Scientist: The target is the endoribonuclease YbeY: MDIEIVGKTKKRIAGSFIEKIIKKTLAVSGKKVAGFSVSVVFADKGKILEINQKYRKINKATDILSFNYSSGYNKKKIEGELFLCPEVIEKSAKDQEVSFQKELAFVLSHGILHLLGFRHGKKMYKLQDNVCEILNPKS

The starting design is a 69-residue minibinder: MSRAAENLVNFAERVIEALRKGKVSKKYAKMVVVLLENLIERAEKEGEKYKELVERARRILAELKKLLQ

Structure prediction before any mutation:
Amino acid sequence: MDIEIVGKTKKRIAGSFIEKIIKKTLAVSGKKVAGFSVSVVFADKGKILEINQKYRKINKATDILSFNYSSGYNKKKIEGELFLCPEVIEKSAKDQEVSFQKELAFVLSHGILHLLGFRHGKKMYKLQDNVCEILNPKS
Amino acid sequence: MSRAAENLVNFAERVIEALRKGKVSKKYAKMVVVLLENLIERAEKEGEKYKELVERARRILAELKKLLQ
Repeated sequence: MDIEIVGKTKKRIAGSFIEKIIKKTLAVSGKKVAGFSVSVVFADKGKILEINQKYRKINKATDILSFNYSSGYNKKKIEGELFLCPEVIEKSAKDQEVSFQKELAFVLSHGILHLLGFRHGKKMYKLQDNVCEILNPKS
Repeated sequence: MSRAAENLVNFAERVIEALRKGKVSKKYAKMVVVLLENLIERAEKEGEKYKELVERARRILAELKKLLQ
């Protein structure tokens, strides 16, 4: 399992916490993968808006963009990039009245489950919620 | 920046041949262009530490863009 964390952010985020979220998401997913290699890239609002516009034609900053680029070569291996925007996550956390850590866990687990092939829906949301509760038991 | 970055560059190189053979869509290849452009930008912020990787990535990017015109 290769997890690389790239970039700087004004919000202090421990790399070990990012790794914990990813590892717990894999565990609760029940998916068996032959290999897992992702980059988690911190992006400010301007950068993530630019990427979102170039790829999805959406002129809006978002909390996360997930790119799975290896599934066509080896369906048992997961390779991808996740662009995270801490500014958007922080605003969402404030709007929902939850901690930054809880919202980050929710957002990042969402991106990982998408890389694993989960569809948006009730099962996926429950898995995300389980990751958040395991990592943030005291709300 | 090391292993995951090299994996992306190696993957992007294989996408060139897949695109020539029609095995991947132009939309898929455009995704790879977006990822590769961002990688080059990040790596150049580190100065010359990743010079060889950046040079290889730029050659691959140019070929992908040529195939996508």

Where does it sit?

Colleague: Its first helix runs past target Asp2, Glu4 and a loop bearing Tyr69 and Tyr73. Its second covers target Tyr55, Phe67, Tyr69 and Phe83, with Lys47, Lys54 and Glu81 nearby. Every structure and binding effect here is computed, not measured. Each step makes swaps in the baseline, the best binder so far.

Scientist: The Ala4Met, Val32Leu variant and the starting design bind about equally. True or false?

Colleague: False; it is predicted to bind better and becomes the baseline. Alanine touches target Glu4, while the longer methionine also reaches Asp2 and Ser37. Binder Leu32 grazes target Tyr69, where valine had no lasting contact. This step alone cannot apportion the credit.

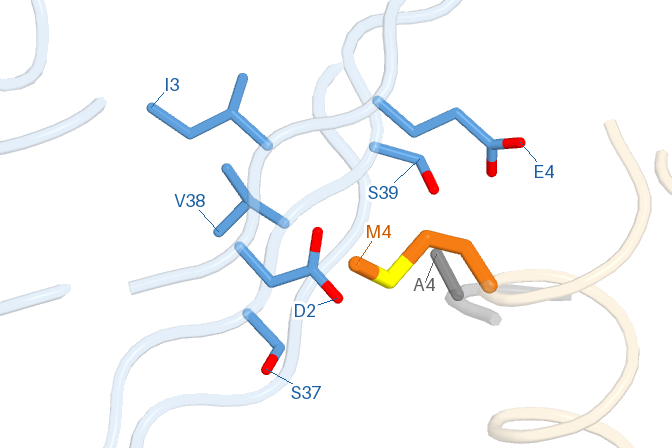
Ala4Met near target Asp2, Glu4 and Ser37, with the old side chain gray, the new one orange and target residues blue. Each close-up shows one of several predicted models, with close polar atoms joined by dashes; the description keeps to bonds found in a majority of the models.

Scientist: Does Leu8Phe with Val24Ile improve recognition?

Colleague: No, predicted recognition is essentially unaffected, so the baseline stays. Phenylalanine rests against target Tyr69 as leucine does, and either side chain at binder position 24 only brushes the target's loop.

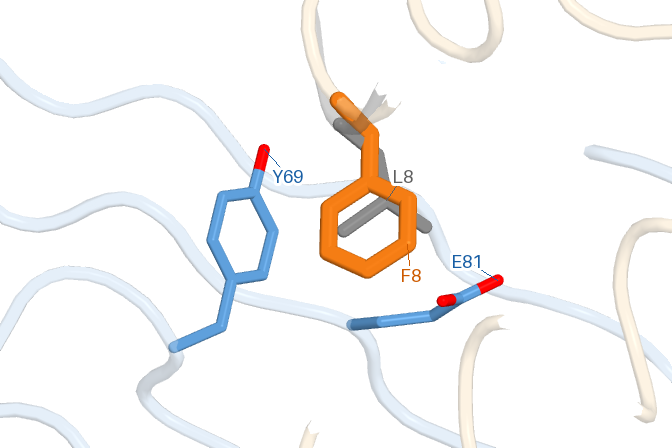
Leu8Phe beside target Tyr69 and Glu81.

Scientist: Would Lys27Glu with Lys66Glu tighten or loosen the grip?

Colleague: Neither, by the prediction, and they are not kept. Binder position 27 skims target Tyr55 with either charge, and position 66 stays off the interface, which probably explains the tolerance.

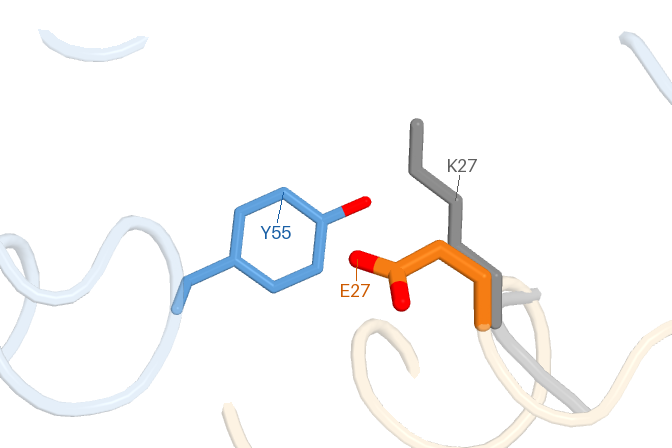
Lys27Glu beside target Tyr55.

Scientist: Rate Asn7Val with Tyr28Gln: helps, hurts or neutral?

Colleague: Hurts predicted binding badly, so both are dropped. Binder Tyr28 hydrogen-bonds to the backbone of target Tyr69 and lies against Tyr69 and Gly72; glutamine keeps none of that. Binder Val7 fits more closely than asparagine against target Tyr69 and Glu79, so the lost ring is the likelier cause, though the swaps are not separated.

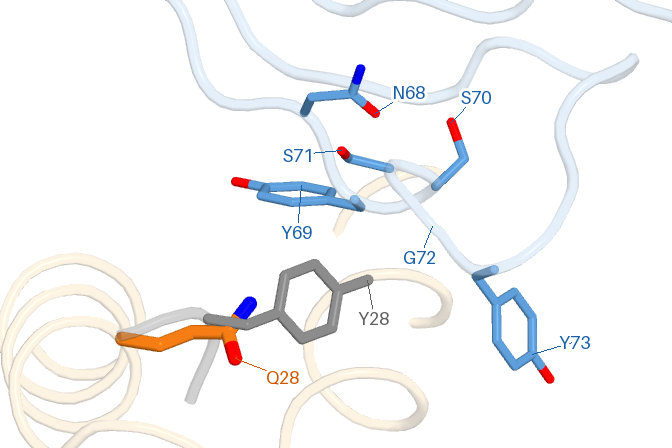
Tyr28Gln along the target stretch from Asn68 to Tyr73.

Scientist: Should Met4Ala be considered a downgrade?

Colleague: No, it is modelled as a lateral move, and the baseline retains Met4. Alanine gives up target Asp2 and Ser37 but keeps the packing and backbone hydrogen bond with Glu4. That points to binder Leu32 as the source of the earlier gain, although its faint contact does not explain why.

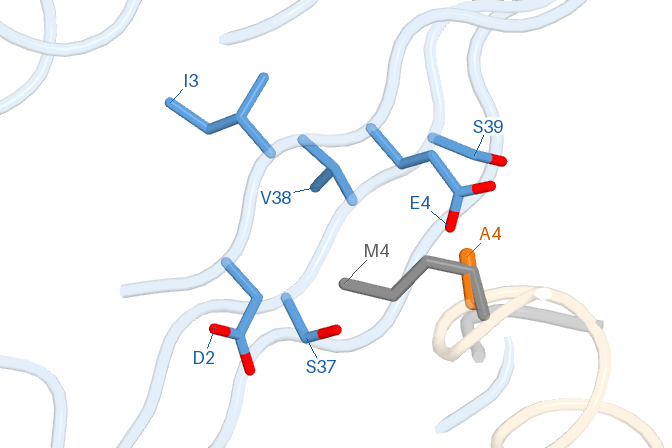
Met4Ala near target Asp2, Glu4 and Ser37.

Scientist: Will the target be bound less tightly after Met1Arg and Leu35Met?

Colleague: Yes, weaker binding is predicted, so neither stays. Binder Leu35 nestles among target Phe67, Tyr69, Glu81 and Phe83, and methionine there misses Phe83. Binder position 1 also loses its backbone hydrogen bond to target Glu4. Either loss could matter.

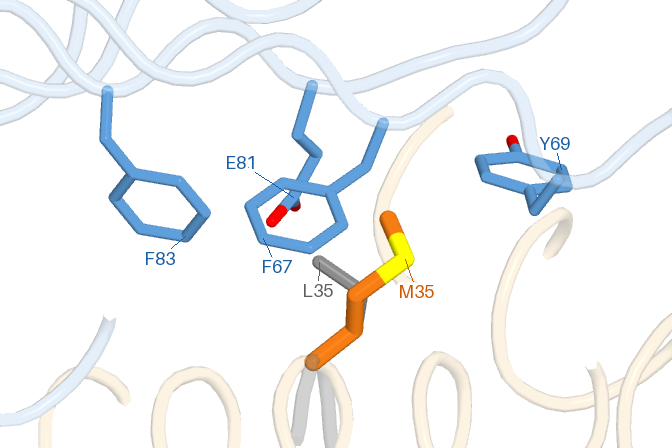
Leu35Met among target Phe67, Tyr69, Glu81 and Phe83.

Scientist: The Arg42Ile variant and the baseline bind about equally. True or false?

Colleague: False; it is predicted to bind far worse and is discarded. Arginine leans on target Val41 and forms a salt bridge with Glu81. The shorter, uncharged isoleucine scarcely reaches target Val6 and Val41. This lone swap suggests that the position needs reach, positive charge or both.

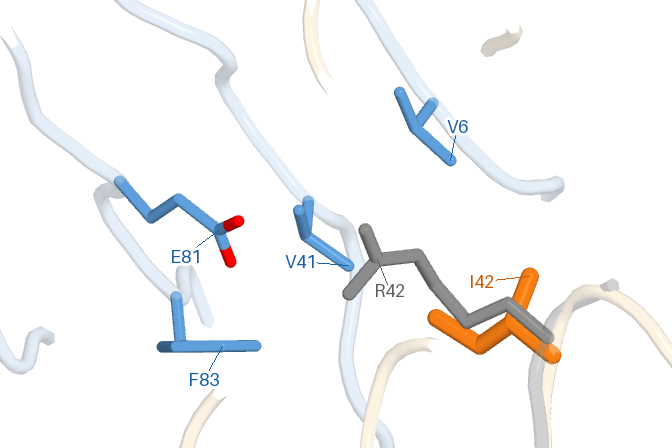
Arg42Ile near target Val6, Val41 and Glu81.

Scientist: Does Leu35Val with Glu37Asp confer better recognition?

Colleague: No, computed recognition worsens sharply, and the baseline stands. Both swaps shorten a side chain: valine no longer meets target Phe83, and aspartate loses glutamate's salt bridge to target Lys54. Similar chemistry seems insufficient without the length, though each swap's share is unknown.

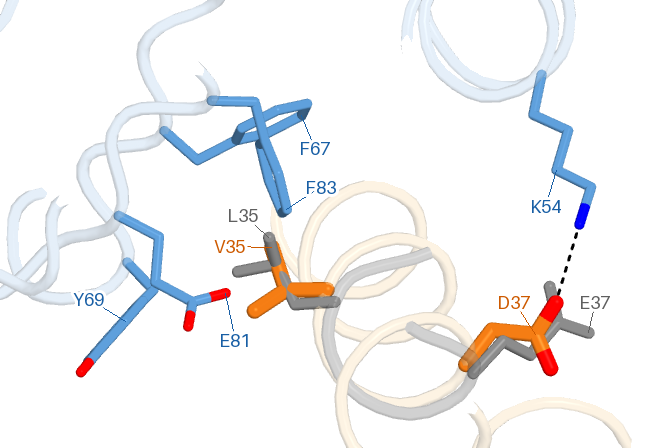
Leu35Val and Glu37Asp with target Lys54, Phe67, Tyr69 and Phe83.

Scientist: Would Asn7Lys with Val15Ala tighten or loosen the grip?

Colleague: Tighten it, in the prediction, and both join the baseline. Asparagine only grazes target Tyr69, whereas lysine hydrogen-bonds to Ser37. Binder position 15, previously without a steady contact, gains a backbone hydrogen bond to target Tyr73, as does binder Arg14. A smaller side chain may let that loop settle closer, but either swap could be responsible.

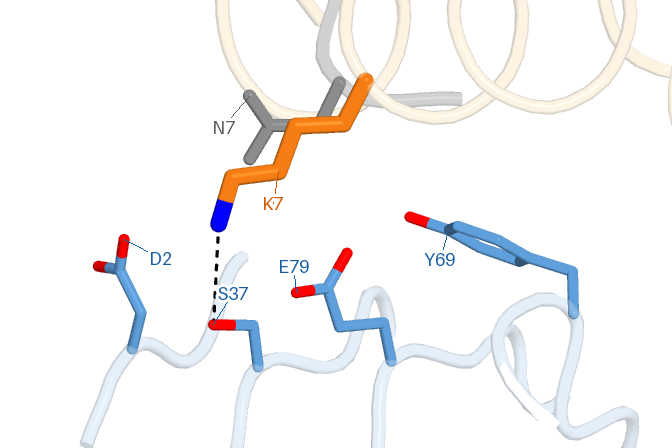
Asn7Lys near target Asp2, Ser37, Tyr69 and Glu79.

Scientist: How does Met1Ser rate: helpful, harmful or neutral?

Colleague: Neutral, as modelled, so the binder keeps Met1. Serine makes a backbone hydrogen bond to target Glu4 that methionine lacks in this baseline, but a bond at the chain's tip may be too fleeting to matter.

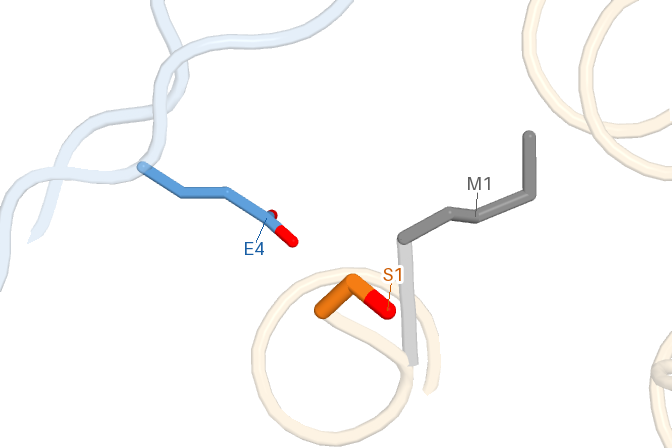
Met1Ser beside target Glu4.

Scientist: Is the Met31Gln, Arg42Phe variant a downgrade?

Colleague: Yes, a large predicted downgrade, and it is set aside. Binder Met31 spans target Tyr55, Phe67, Asn68 and Tyr69; polar glutamine keeps only Tyr55 and Phe67. Binder Phe42 touches target Val6 but gives up Val41 and the Glu81 salt bridge. Since replacing that arginine is costly by itself, glutamine's part is uncertain.

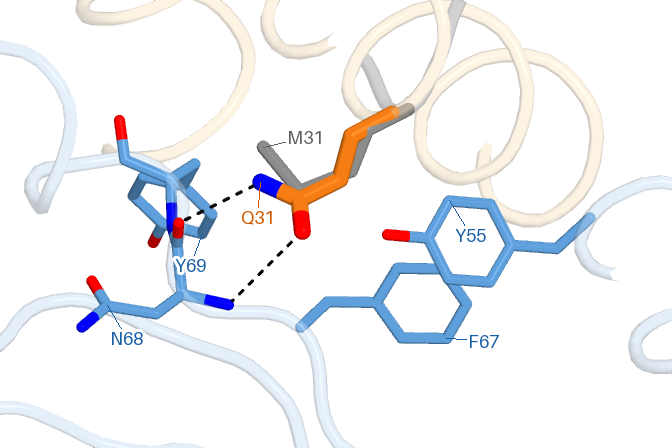
Met31Gln among target Tyr55, Phe67, Asn68 and Tyr69.

Scientist: Will the target be held less tightly after Phe11Ala?

Colleague: No, more tightly, by the prediction, and the swap enters the baseline. Alanine keeps phenylalanine's contacts with target Tyr69 and Tyr73 but releases Ser70 and Glu79. Binder Lys7 now forms a salt bridge with target Glu79 and lies along Ser37 and Tyr69. Removing the ring plausibly makes room for this, outweighing lost hydrogen bonds to target Ser37 and Tyr73.

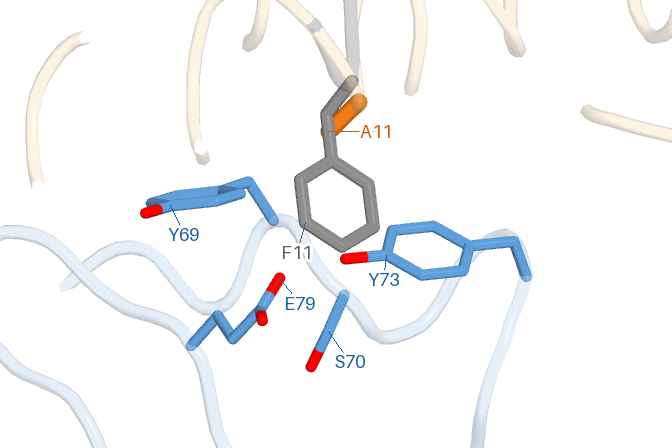
Phe11Ala near target Tyr69, Ser70, Tyr73 and Glu79.

Scientist: Met4Ile with Ala11Arg leaves binding about the same. True or false?

Colleague: False; predicted binding is worse, so neither is adopted. Isoleucine trades target Ser37 for Ile3. Arginine pairs with target Glu79 but approaches the positive Lys77, while binder Lys7 exchanges target Glu79 and Tyr69 for Asp2. Bulk at position 11 may again displace the lysine, though isoleucine could contribute.

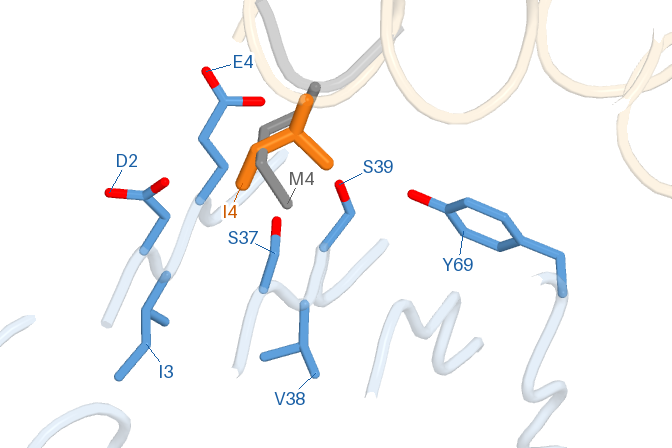
Met4Ile near target Asp2, Ile3, Glu4, Ser37 and Val38.

Scientist: Does Arg3Lys improve recognition?

Colleague: No, modelled recognition is about the same, and arginine stays. Lysine forms a salt bridge with target Asp2, which arginine only brushes here. Water may compete for such a pair, leaving little benefit.

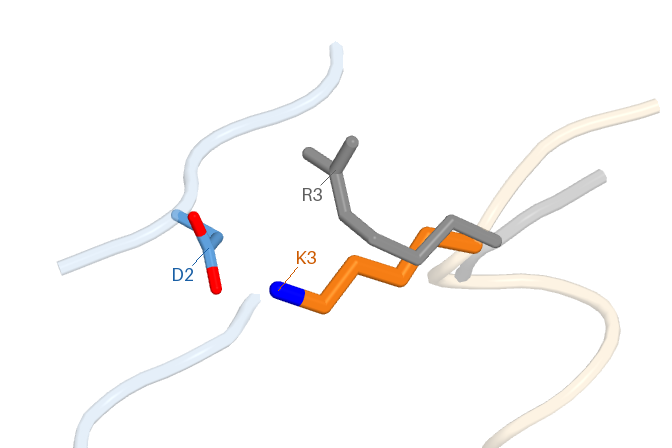
Arg3Lys beside target Asp2.

Scientist: Would Leu8Asp with Lys30Gln tighten or loosen the grip?

Colleague: They are expected to loosen it greatly and are not kept. Aspartate still meets target Tyr69, but replaces a hydrophobic side chain with a negative charge near target Glu81. Binder Lys7 also loses its bridge to target Glu79. Glutamine gives up only a glancing contact with target Tyr55, making aspartate the likelier cause.

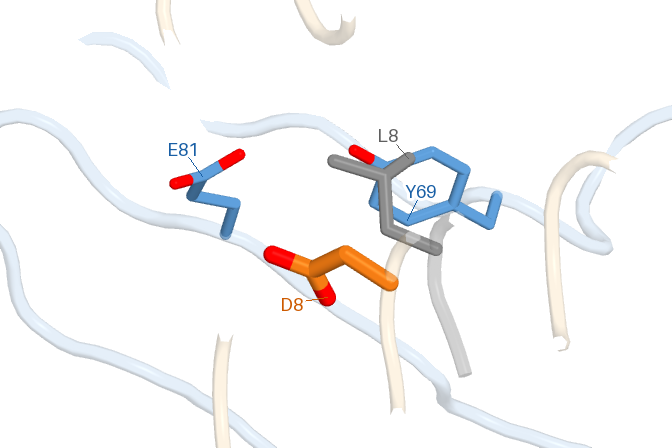
Leu8Asp beside target Tyr69 and Glu81.

Scientist: Rate Arg3Glu with Leu35Arg: helps, hurts or neutral?

Colleague: Hurts predicted binding severely, so the baseline holds. Glutamate puts a like charge beside target Asp2. Arginine keeps leucine's aromatic neighbours, adding a hydrogen bond to target Tyr69 and a salt bridge to Glu81. Burying its charge may cost more than those bonds repay, but that cannot be separated from the repulsion.

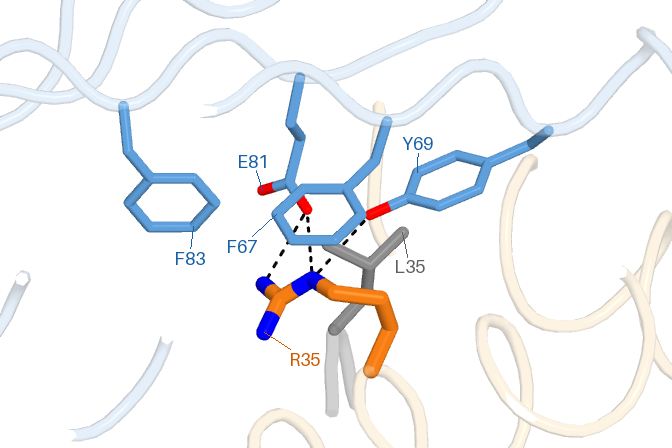
Leu35Arg among target Phe67, Tyr69, Glu81 and Phe83.

Scientist: Which design comes out best?

Colleague: The one carrying Ala4Met, Asn7Lys, Phe11Ala, Val15Ala and Val32Leu. It is predicted to bind far better than the start, with a confidently modelled interface: MSRMAEKLVNAAERAIEALRKGKVSKKYAKMLVVLLENLIERAEKEGEKYKELVERARRILAELKKLLQ

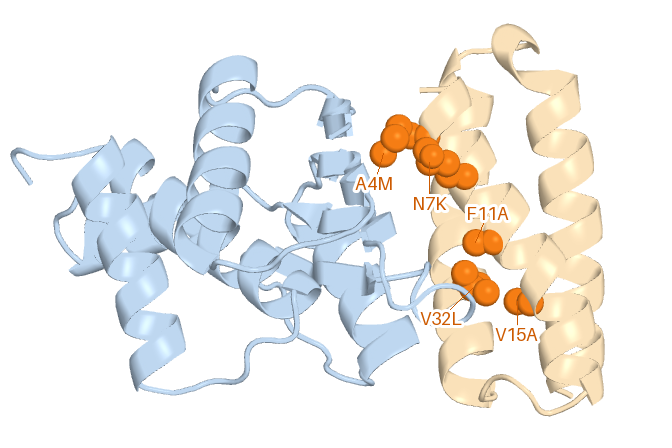
The final complex, with the target pale blue, the binder pale orange and side chains that differ from the start as orange spheres.

Scientist: So what does this target want from a binder?

Colleague: On the binder's second helix, the predictions most clearly favor Arg42, reaching target Glu81. Paired swaps also support binder Tyr28 against the target's loop, hydrophobic Met31 and Leu35 over its aromatic patch, and Glu37 reaching target Lys54. Binder Leu32 appears useful despite little contact.

On the first helix, they favor a hydrophobic side chain at position 8 against target Tyr69, and a small one at 11, apparently letting binder Lys7 reach target Glu79. Alanine at 15 may help too, while positions 1, 3 and 4 tolerate some variation. They argue against bulk at 11, shortened salt-bridging side chains, charge in the aromatic patch, and acidic residues beside target Asp2 or Glu81.